The nanobody covered a mostly helical patch of bacterial 7,8-dihydroneopterin aldolase, where leucine, isoleucine and alanine side chains lay among polar and acidic ones, with loops at the edges.

Target sequence: MEPGSQDRISVRGMLFLARHGVNLDERLEPQPFEIDVDLHKNLSGASASDELADTIDYSALFSLVGTIVEGQSFRLIESLAAAIADAVLAETDATAVDVRVRKPRAPLPGPFETVEVAIHRDRAE

Starting nanobody: QLQLVESGGGLVQAGGSMRLSCAASRNIKSYSLGWHRQAPGKQRELVAKIVLRYTYYADSVKGRFTISRDNTKNTVYLQMNSLKVEDTAVYYCAAYLMKRSEEYWGQGTQVTVSS

The two are predicted to dock like this:
Amino acid sequence: MEPGSQDRISVRGMLFLARHGVNLDERLEPQPFEIDVDLHKNLSGASASDELADTIDYSALFSLVGTIVEGQSFRLIESLAAAIADAVLAETDATAVDVRVRKPRAPLPGPFETVEVAIHRDRAE
Amino acid sequence: QLQLVESGGGLVQAGGSMRLSCAASRNIKSYSLGWHRQAPGKQRELVAKIVLRYTYYADSVKGRFTISRDNTKNTVYLQMNSLKVEDTAVYYCAAYLMKRSEEYWGQGTQVTVSS
């Protein structure tokens, strides 16, 4: 295993009100969605230089995710997760990304904590 | 260095329309692009943003404003319809390249909406 091959930057628990779902009321009325993003990137350069330009700006990442989550209305949270992954790989130099989307108010017939979709994407793909 | 120059601002009657343009000095394909505005005595706020094929709008302008881009002309646009007096502000074009933590701003163009 090469040094830095397991390095990542994570922003977890990003909370947005948005309209994603197959039901009409879900597409008209906002509900909470919680997003995690893990960016895979060798961080040895940034840890040595201590320069912001050598890493990924957390504030910019939050804004990018918010643009996708709040600006779109998907039927499936799988589609939302894929759109976030696409945008992250397009806008960063990460080698891979993991995206988790949680929908705690999903319309299930009984008690639960949340529904989660997780997607992994490699740049080489 | 990326340079951004806004144009198309001016005076418009409430209910009217106006289109702002922002010309970039270089290819903008890799950039996230946005329009911000600052009213007198207020902080600058994000109005609209485009990332890849995805767009975002502030709630106050959603349904009235449209951001678009033309990569062949290195230009980003803001179409503003159904203008209100509260839309009066200096409008700034911005570009961000996240992989290099680069942020560029135009000098702004005044939009004044009269009743």
């Amino acid at each position: 295993m090469e040094p830095g091959s397991q390095d990542r930057i994570s922003v977890r628990g990003m909370l947005f009100l948005a309209r994603h779902g197959v039901n009409l009321d879900e597409r008209l009325e906002p509900q909470p969605f919680e997003i995690d993003v893990d960016l895979h990137k060798n961080l040895s350069g940034a840890s040595a230089s201590d320069e912001l330009a050598d890493t990924i700006d957390y504030s910019a990442l939050f804004s990018l995710v918010g643009t996708i989550v709040e600006g779109q209305s998907f039927r499936l949270i799988e589609s939302l997760a894929a759109a976030i992954a696409d945008a992250v790989l397009a806008e960063t130099d990460a080698t891979a990304v993991d995206v988790r989307v949680r929908k705690p108010r999903a319309p299930l017939p009984g008690p639960f904590e949340t529904v989660e979709v997780a997607i992994h994407r490699d740049r080489a793909e | 260095q990326l340079q951004l120059v806004e144009s198309g601002g001016g005076l418009v009657q409430a209910g009217g329309s106006m289109r702002l343009s922002c010309a970039a000095s270089r290819n903008i394909k890799s950039y996230s692009l946005g329009w911000h505005r600052q009213a007198p005595g207020k902080q600058r706020e994000l109005v609209a943003k485009i990332v890849l094929r995805y767009t975002y709008y502030a709630d106050s302008v959603k349904g009235r404003f449209t951001i678009s881009r033309d990569n062949t002309k290195n230009t980003v646009y803001l179409q503003m319809n159904s203008l209100k007096v509260e839309d009066t502000a200096v409008y700034y074009c911005a570009a961000y390249l996240m992989k290099r933590s680069e942020e560029y701003w135009g000098q702004g163009t005044q939009v004044t909406v009269s009743s």

Two binder loops, CDR2 and CDR3, made most of the contacts. CDR2 lay across the target helices bearing Thr67 and Ala87, while CDR3 reached target Ala60, Glu91 and Thr92. Numbering is sequential along each chain and follows no antibody scheme.

Each round tried substitutions on the working design, the best one so far. All structures and binding outcomes here were computed, not measured.

## Round 1: Two histidines

Computationally, the binder carrying Arg53→His/Lys99→His bound comparably to the starting design, which was kept. Arg53 had only grazed target Asp86, and His53 made no steady contact. His99 lost lysine's backbone hydrogen bond to target Glu91 and lay against Thr92 and Asp93. New CDR3 contacts with target Leu52 and Ile56 may have compensated.

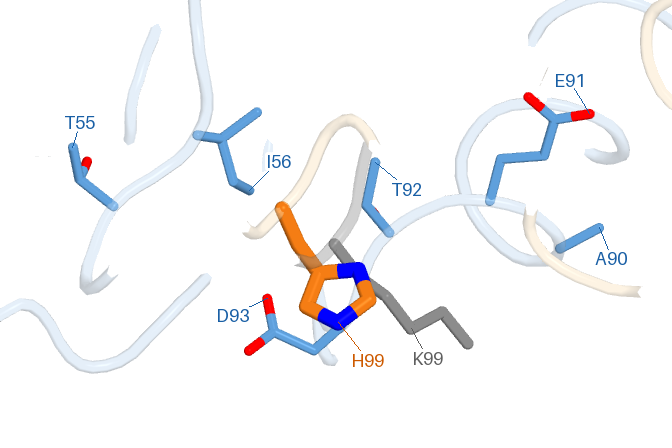
Lys99→His near target Glu91, Thr92 and Asp93, with the old side chain gray, the new one orange and target residues blue. Each close-up shows one of several predicted models, with close polar atoms joined by dashes; only those that persist from model to model count as bonds in the text.

## Round 2: A ring at 98

Carrying Met98→Tyr, the binder was predicted to bind about as well, and the working design stayed. The ring kept methionine's contacts with target Ala60 and Glu91 and traded Thr92 for Leu64. Binder Lys49 gained a hydrogen bond to target Thr67 while binder Tyr54 and Tyr56 lost some packing, suggesting an even exchange.

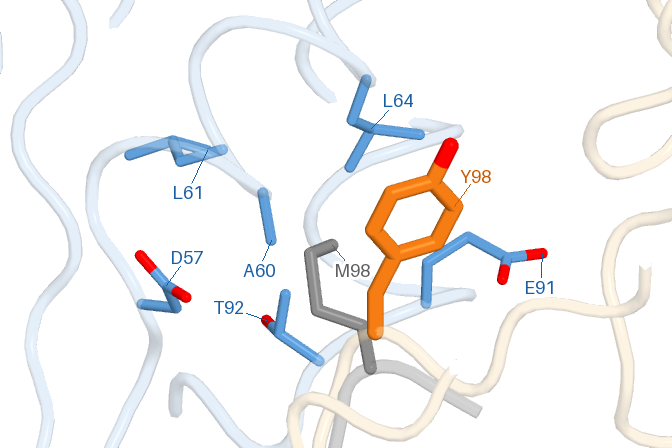
Met98→Tyr near target Ala60, Leu64 and Glu91.

## Round 3: CDR1 and CDR2

Ser32→Lys/Tyr54→Leu likely made a far looser binder, with no reliable modelled complex, and was dropped. Ser32 had hydrogen-bonded to target Glu91, and Tyr54 had covered target Ile68, Gln72 and Ala83. Lysine may have been too long despite its complementary charge, or leucine too small to replace the ring.

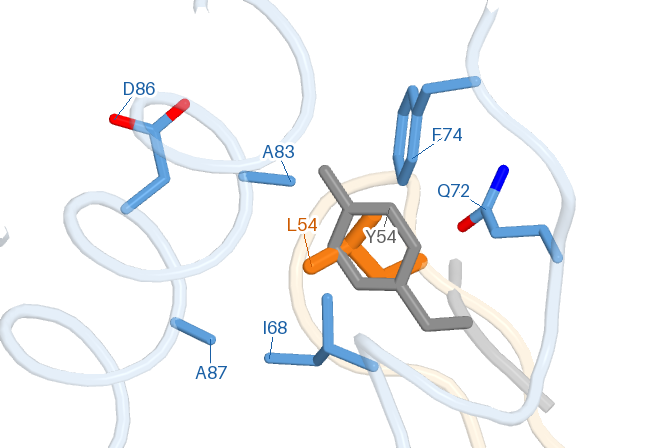
Tyr54→Leu near target Ile68, Gln72 and Ala83.

## Round 4: A hydroxyl off, a methyl on

Introducing Tyr56→Phe/Ser101→Thr lowered predicted affinity, and the pair was set aside. Tyr56 had rested on target Thr67 and Glu70, while Ser101 had brushed target Leu52 and Ala53. Both substitutions were conservative, but the variant could not be placed confidently, leaving the cause unclear.

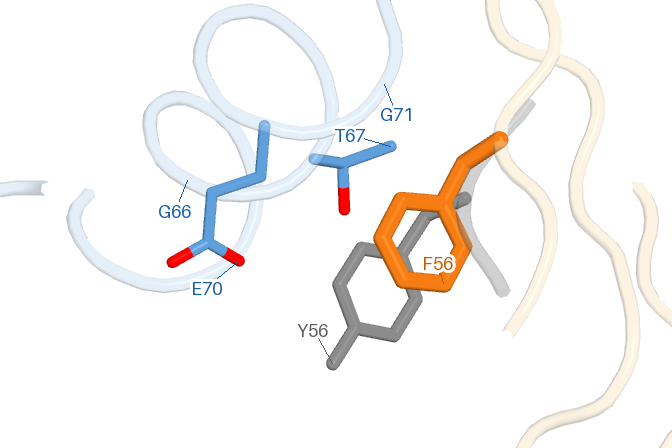
Tyr56→Phe beside target Thr67 and Glu70.

## Round 5: A charge at 96

The Tyr96→Lys change seemed to hurt predicted binding badly and was discarded. This CDR3 tyrosine had only skimmed target Ala60, so its contacts did not explain the loss of a dependable pose. The ring may have helped shape the loop.

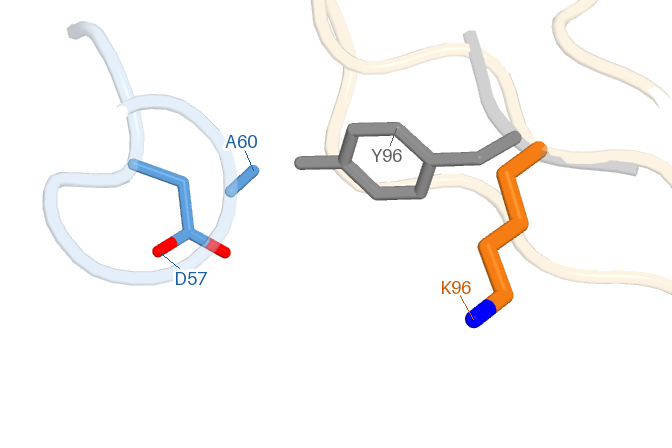
Tyr96→Lys near target Asp57 and Ala60.

## Round 6: Aromatics at 54 and 99

Tyr54→Phe/Lys99→Tyr made computed binding much weaker and was not kept. Phenylalanine removed the hydroxyl from the ring lying on target Ile68, Gln72 and Ala83. Tyrosine removed a positive charge beside target Glu91. Either could have mattered, and no trustworthy pose emerged to tell them apart.

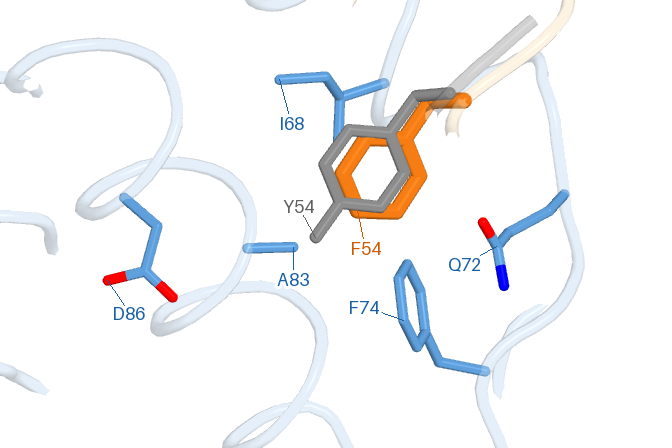
Tyr54→Phe near target Ile68, Gln72 and Ala83.

## Round 7: Positions 53 and 96

Computationally, the binder carrying Arg53→Gly/Tyr96→Phe bound less well than the working design, which stayed. The original residues had only light contact with target Asp86 and Ala60, respectively, and the variant's placement was uncertain. Glycine may have loosened CDR2, but the contacts offered little explanation.

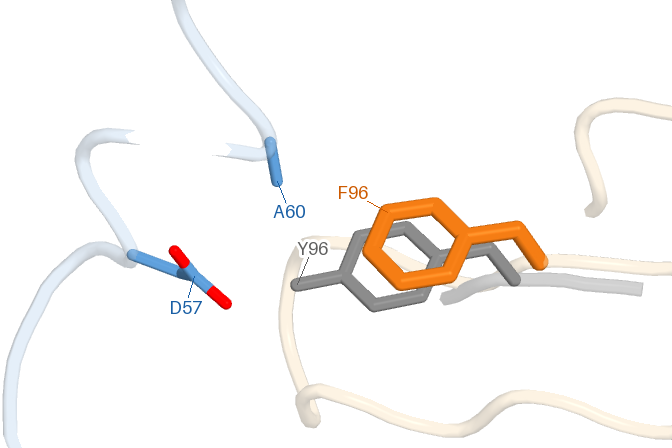
Tyr96→Phe near target Asp57 and Ala60.

## Round 8: An amide and an indole

Carrying Val51→Gln/Arg100→Trp, the binder was predicted to be stronger and became the working design. Val51 had touched target Leu64, Thr67 and Glu91. Glutamine kept the Leu64 contact and hydrogen-bonded to Glu91, which valine's side chain cannot do. Neither residue at binder position 100 touched the target steadily.

Nearby, binder Lys49 gained a hydrogen bond to target Thr67, while binder Ser32 lost its bond to Glu91 and binder Lys99 lost packing. Glutamine plausibly suited this half greasy, half acidic spot, though it was not tested alone.

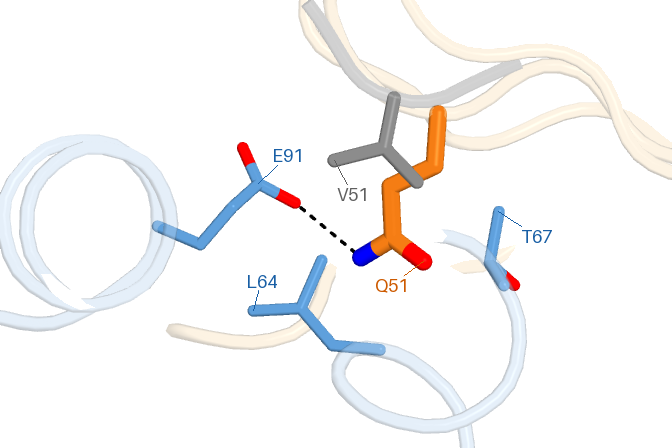
Val51→Gln among target Leu64, Thr67 and Glu91.

## Round 9: Valine at 101

Ser101→Val made a much looser binder in the prediction and was dropped. In the working design, Ser101 now sat against target Leu52. A hydrophobic partner might seem apt, yet valine gave no convincing complex. Perhaps the loop needed a polar side chain or disliked branching near its backbone.

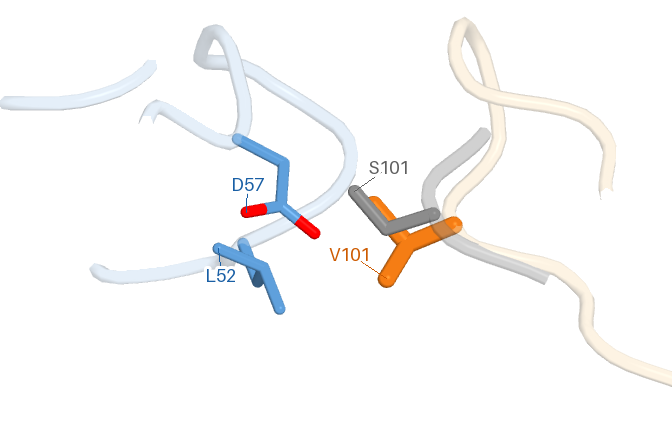
Ser101→Val near target Leu52 and Asp57.

## Round 10: Positions 49 and 101

Introducing Lys49→Ser/Ser101→Met sharply lowered expected affinity, so neither was kept. Serine was probably too short to preserve Lys49's hydrogen bond to target Thr67, and methionine added bulk beside target Leu52. Without a reliable pose, both remained suspects.

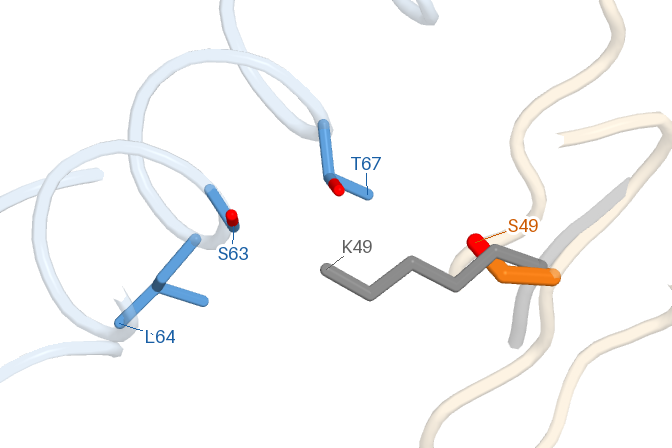
Lys49→Ser near target Ser63 and Thr67, with the variant laid onto the earlier design's pose.

## Round 11: Moving a ring in CDR2

The Leu52→Phe/Tyr54→Leu change seemed to hurt modelled binding greatly and was discarded. The binder's own Leu52 had nestled against target Ala87, Ala90 and Glu91. A ring may have crowded that spot, while leucine at 54 offered less surface to target Ile68 and Ala83. The variant found no clear seat.

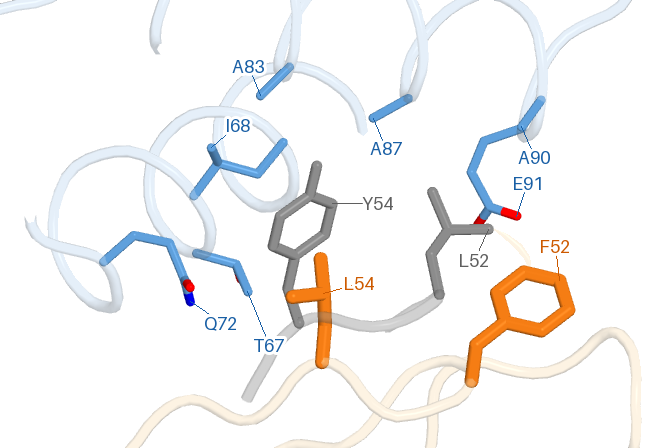
Leu52→Phe/Tyr54→Leu laid onto the earlier design's pose, near target Ile68, Ala83, Ala87 and Ala90.

## Round 12: Aromatics at 52 and 56

Leu52→Trp/Tyr56→Phe made predicted binding far weaker, leaving the working design unchanged. Tryptophan may have been too large to lie against target Ala87 and Ala90. However, the pose was unresolved, and the hydroxyl lost near target Thr67 and Glu70 could also have contributed.

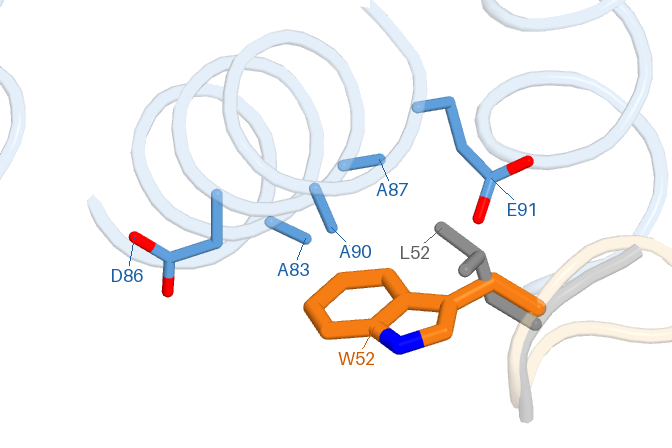
Leu52→Trp near target Ala87, Ala90 and Glu91.

## Round 13: Leucine at 98

Computationally, the binder carrying Met98→Leu bound far less favorably and was set aside. Met98 had by now settled against target Ala60, Leu61, Leu64 and Glu91, whereas leucine yielded no credible complex. Since tyrosine had been tolerated earlier, the shorter, branched leucine may have lacked reach.

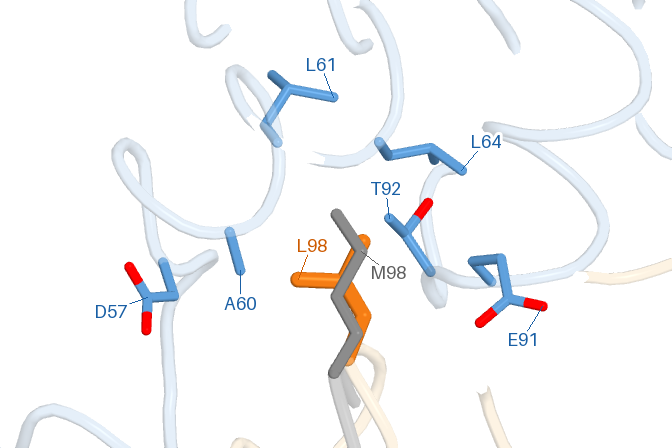
Met98→Leu near target Ala60, Leu61, Leu64 and Glu91.

## Round 14: Valine and arginine in CDR2

Carrying Leu52→Val/Tyr54→Arg, the binder was expected to be much weaker and was not retained. Valine shortened the side chain facing target Ala87 and Ala90, and arginine brought charge toward nonpolar Ile68 and Ala83. Either might explain why the binder no longer docked reliably.

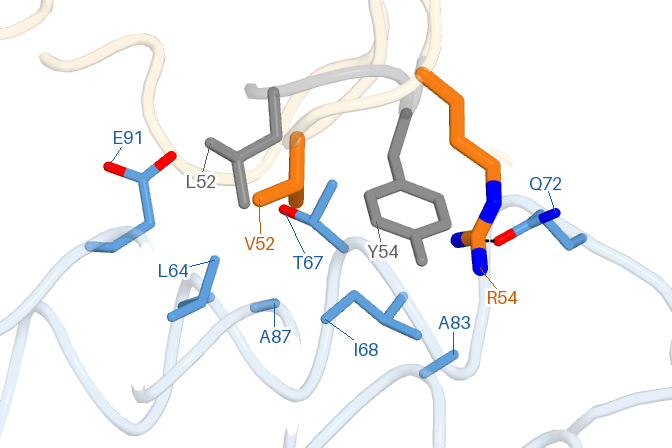
Leu52→Val/Tyr54→Arg near target Ile68, Gln72, Ala83 and Ala87.

## Round 15: Neighbors in CDR3

Trp100→Arg/Ser101→Asn made a tighter binder in the prediction and was carried forward. The restored Arg100 still had no steady target contact. Where serine had simply touched target Leu52, Asn101 hydrogen-bonded to the backbone of target Leu52 and Thr55, and binder Lys99 regained packing on target Glu91. The amide's longer polar reach was a plausible cause, though removing tryptophan may also have helped.

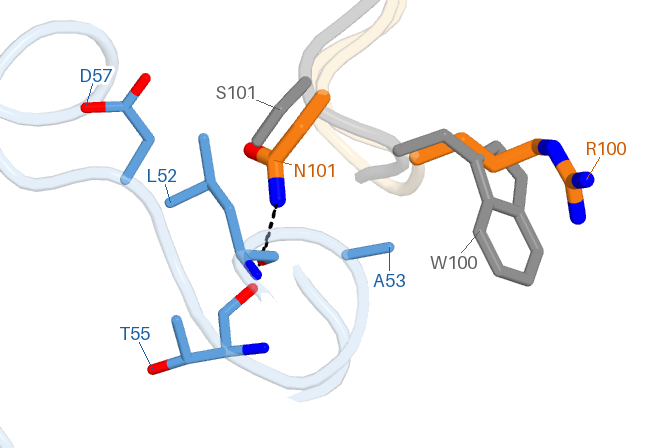
Trp100→Arg/Ser101→Asn near target Leu52, Ala53 and Thr55.

## Round 16: An isomer at 52

Introducing Leu52→Ile lowered computed affinity, so leucine stayed. Isoleucine lost target Ala87 but made a backbone hydrogen bond to Glu91. Binder Gln51 left target Leu64 and Glu91 to bond with Thr67, which binder Lys49 released. Moving one branch apparently disturbed the network more than new contacts, including binder Ser32's restored bond to Glu91, could repay.

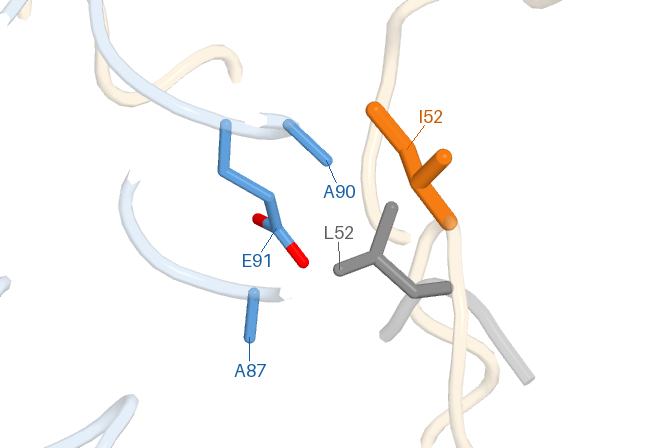
Leu52→Ile beside target Ala87, Ala90 and Glu91.

## Round 17: Positions 51 and 98

The Gln51→Met/Met98→Trp change seemed to hurt predicted binding severely and was dropped. Both original residues had contacted target Leu64 and Glu91. Methionine could not supply glutamine's hydrogen bond, and tryptophan may have overfilled the shared space, but there was no firm pose to check.

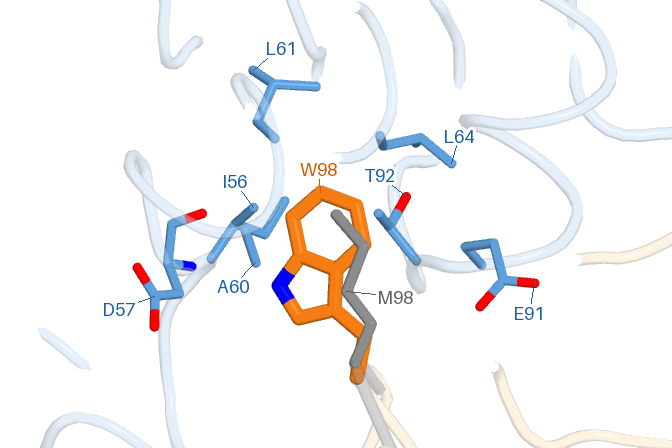
Met98→Trp near target Ala60, Leu61, Leu64 and Glu91.

## Round 18: Leucine at 56

Tyr56→Leu made modelled binding stronger and was kept. Leucine lay against target Thr67 and Glu70 as tyrosine had, while binder Lys99 lost its backbone hydrogen bond to target Glu91. The contacts did not explain the gain, though a compact aliphatic group may have fitted the helix better.

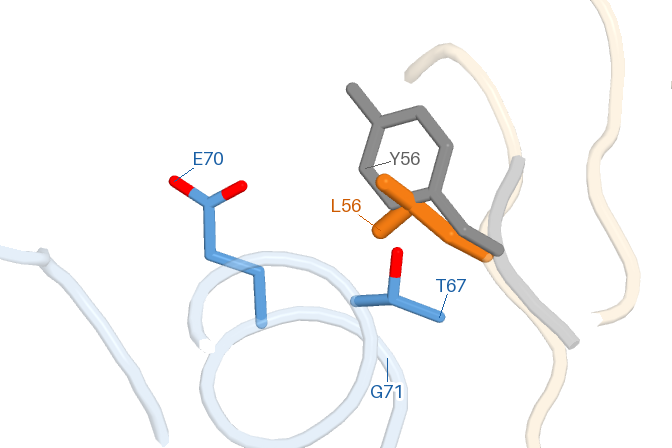
Tyr56→Leu beside target Thr67, Glu70 and Gly71.

## The final design

The best design carried Val51→Gln/Tyr56→Leu/Ser101→Asn. It was predicted to bind far better than the start, with a confidently modelled interface.

Final sequence: QLQLVESGGGLVQAGGSMRLSCAASRNIKSYSLGWHRQAPGKQRELVAKIQLRYTLYADSVKGRFTISRDNTKNTVYLQMNSLKVEDTAVYYCAAYLMKRNEEYWGQGTQVTVSS

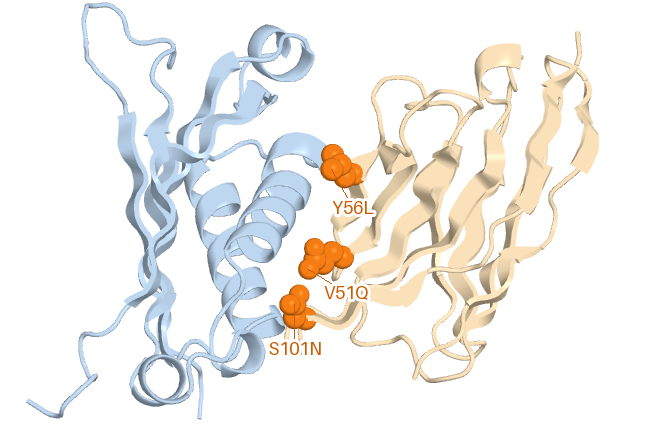
The final complex, with the target pale blue, the binder pale orange and side chains that differ from the start as orange spheres.

## What this target wants

In CDR2, the predictions favored close packing mixed with hydrogen bonds. Binder Lys49 bonded to target Ser63 and Thr67, and Gln51's amide side chain spanned target Leu64 and Glu91. Leucine suited binder position 52, over target Ala87 and Ala90, and position 56, against target Thr67 and Glu70. Binder Tyr54 covered target Ile68, Gln72 and Ala83, and every variant replacing it fared far worse, though always alongside another substitution.

In CDR3, they favored long, flexible Met98 against target Ala60, Leu61 and Leu64, flanked by binder Tyr96 and Lys99. A small polar residue was preferred at 101, although Asn101 finally just rested on target Leu52, without its earlier hydrogen bonds.

The clearest things to avoid, each tested alone, were isoleucine at binder position 52, lysine at 96, leucine at 98 and valine at 101. Shape appeared to matter as much as hydrophobicity, since even swaps between similar nonpolar side chains weakened predicted binding.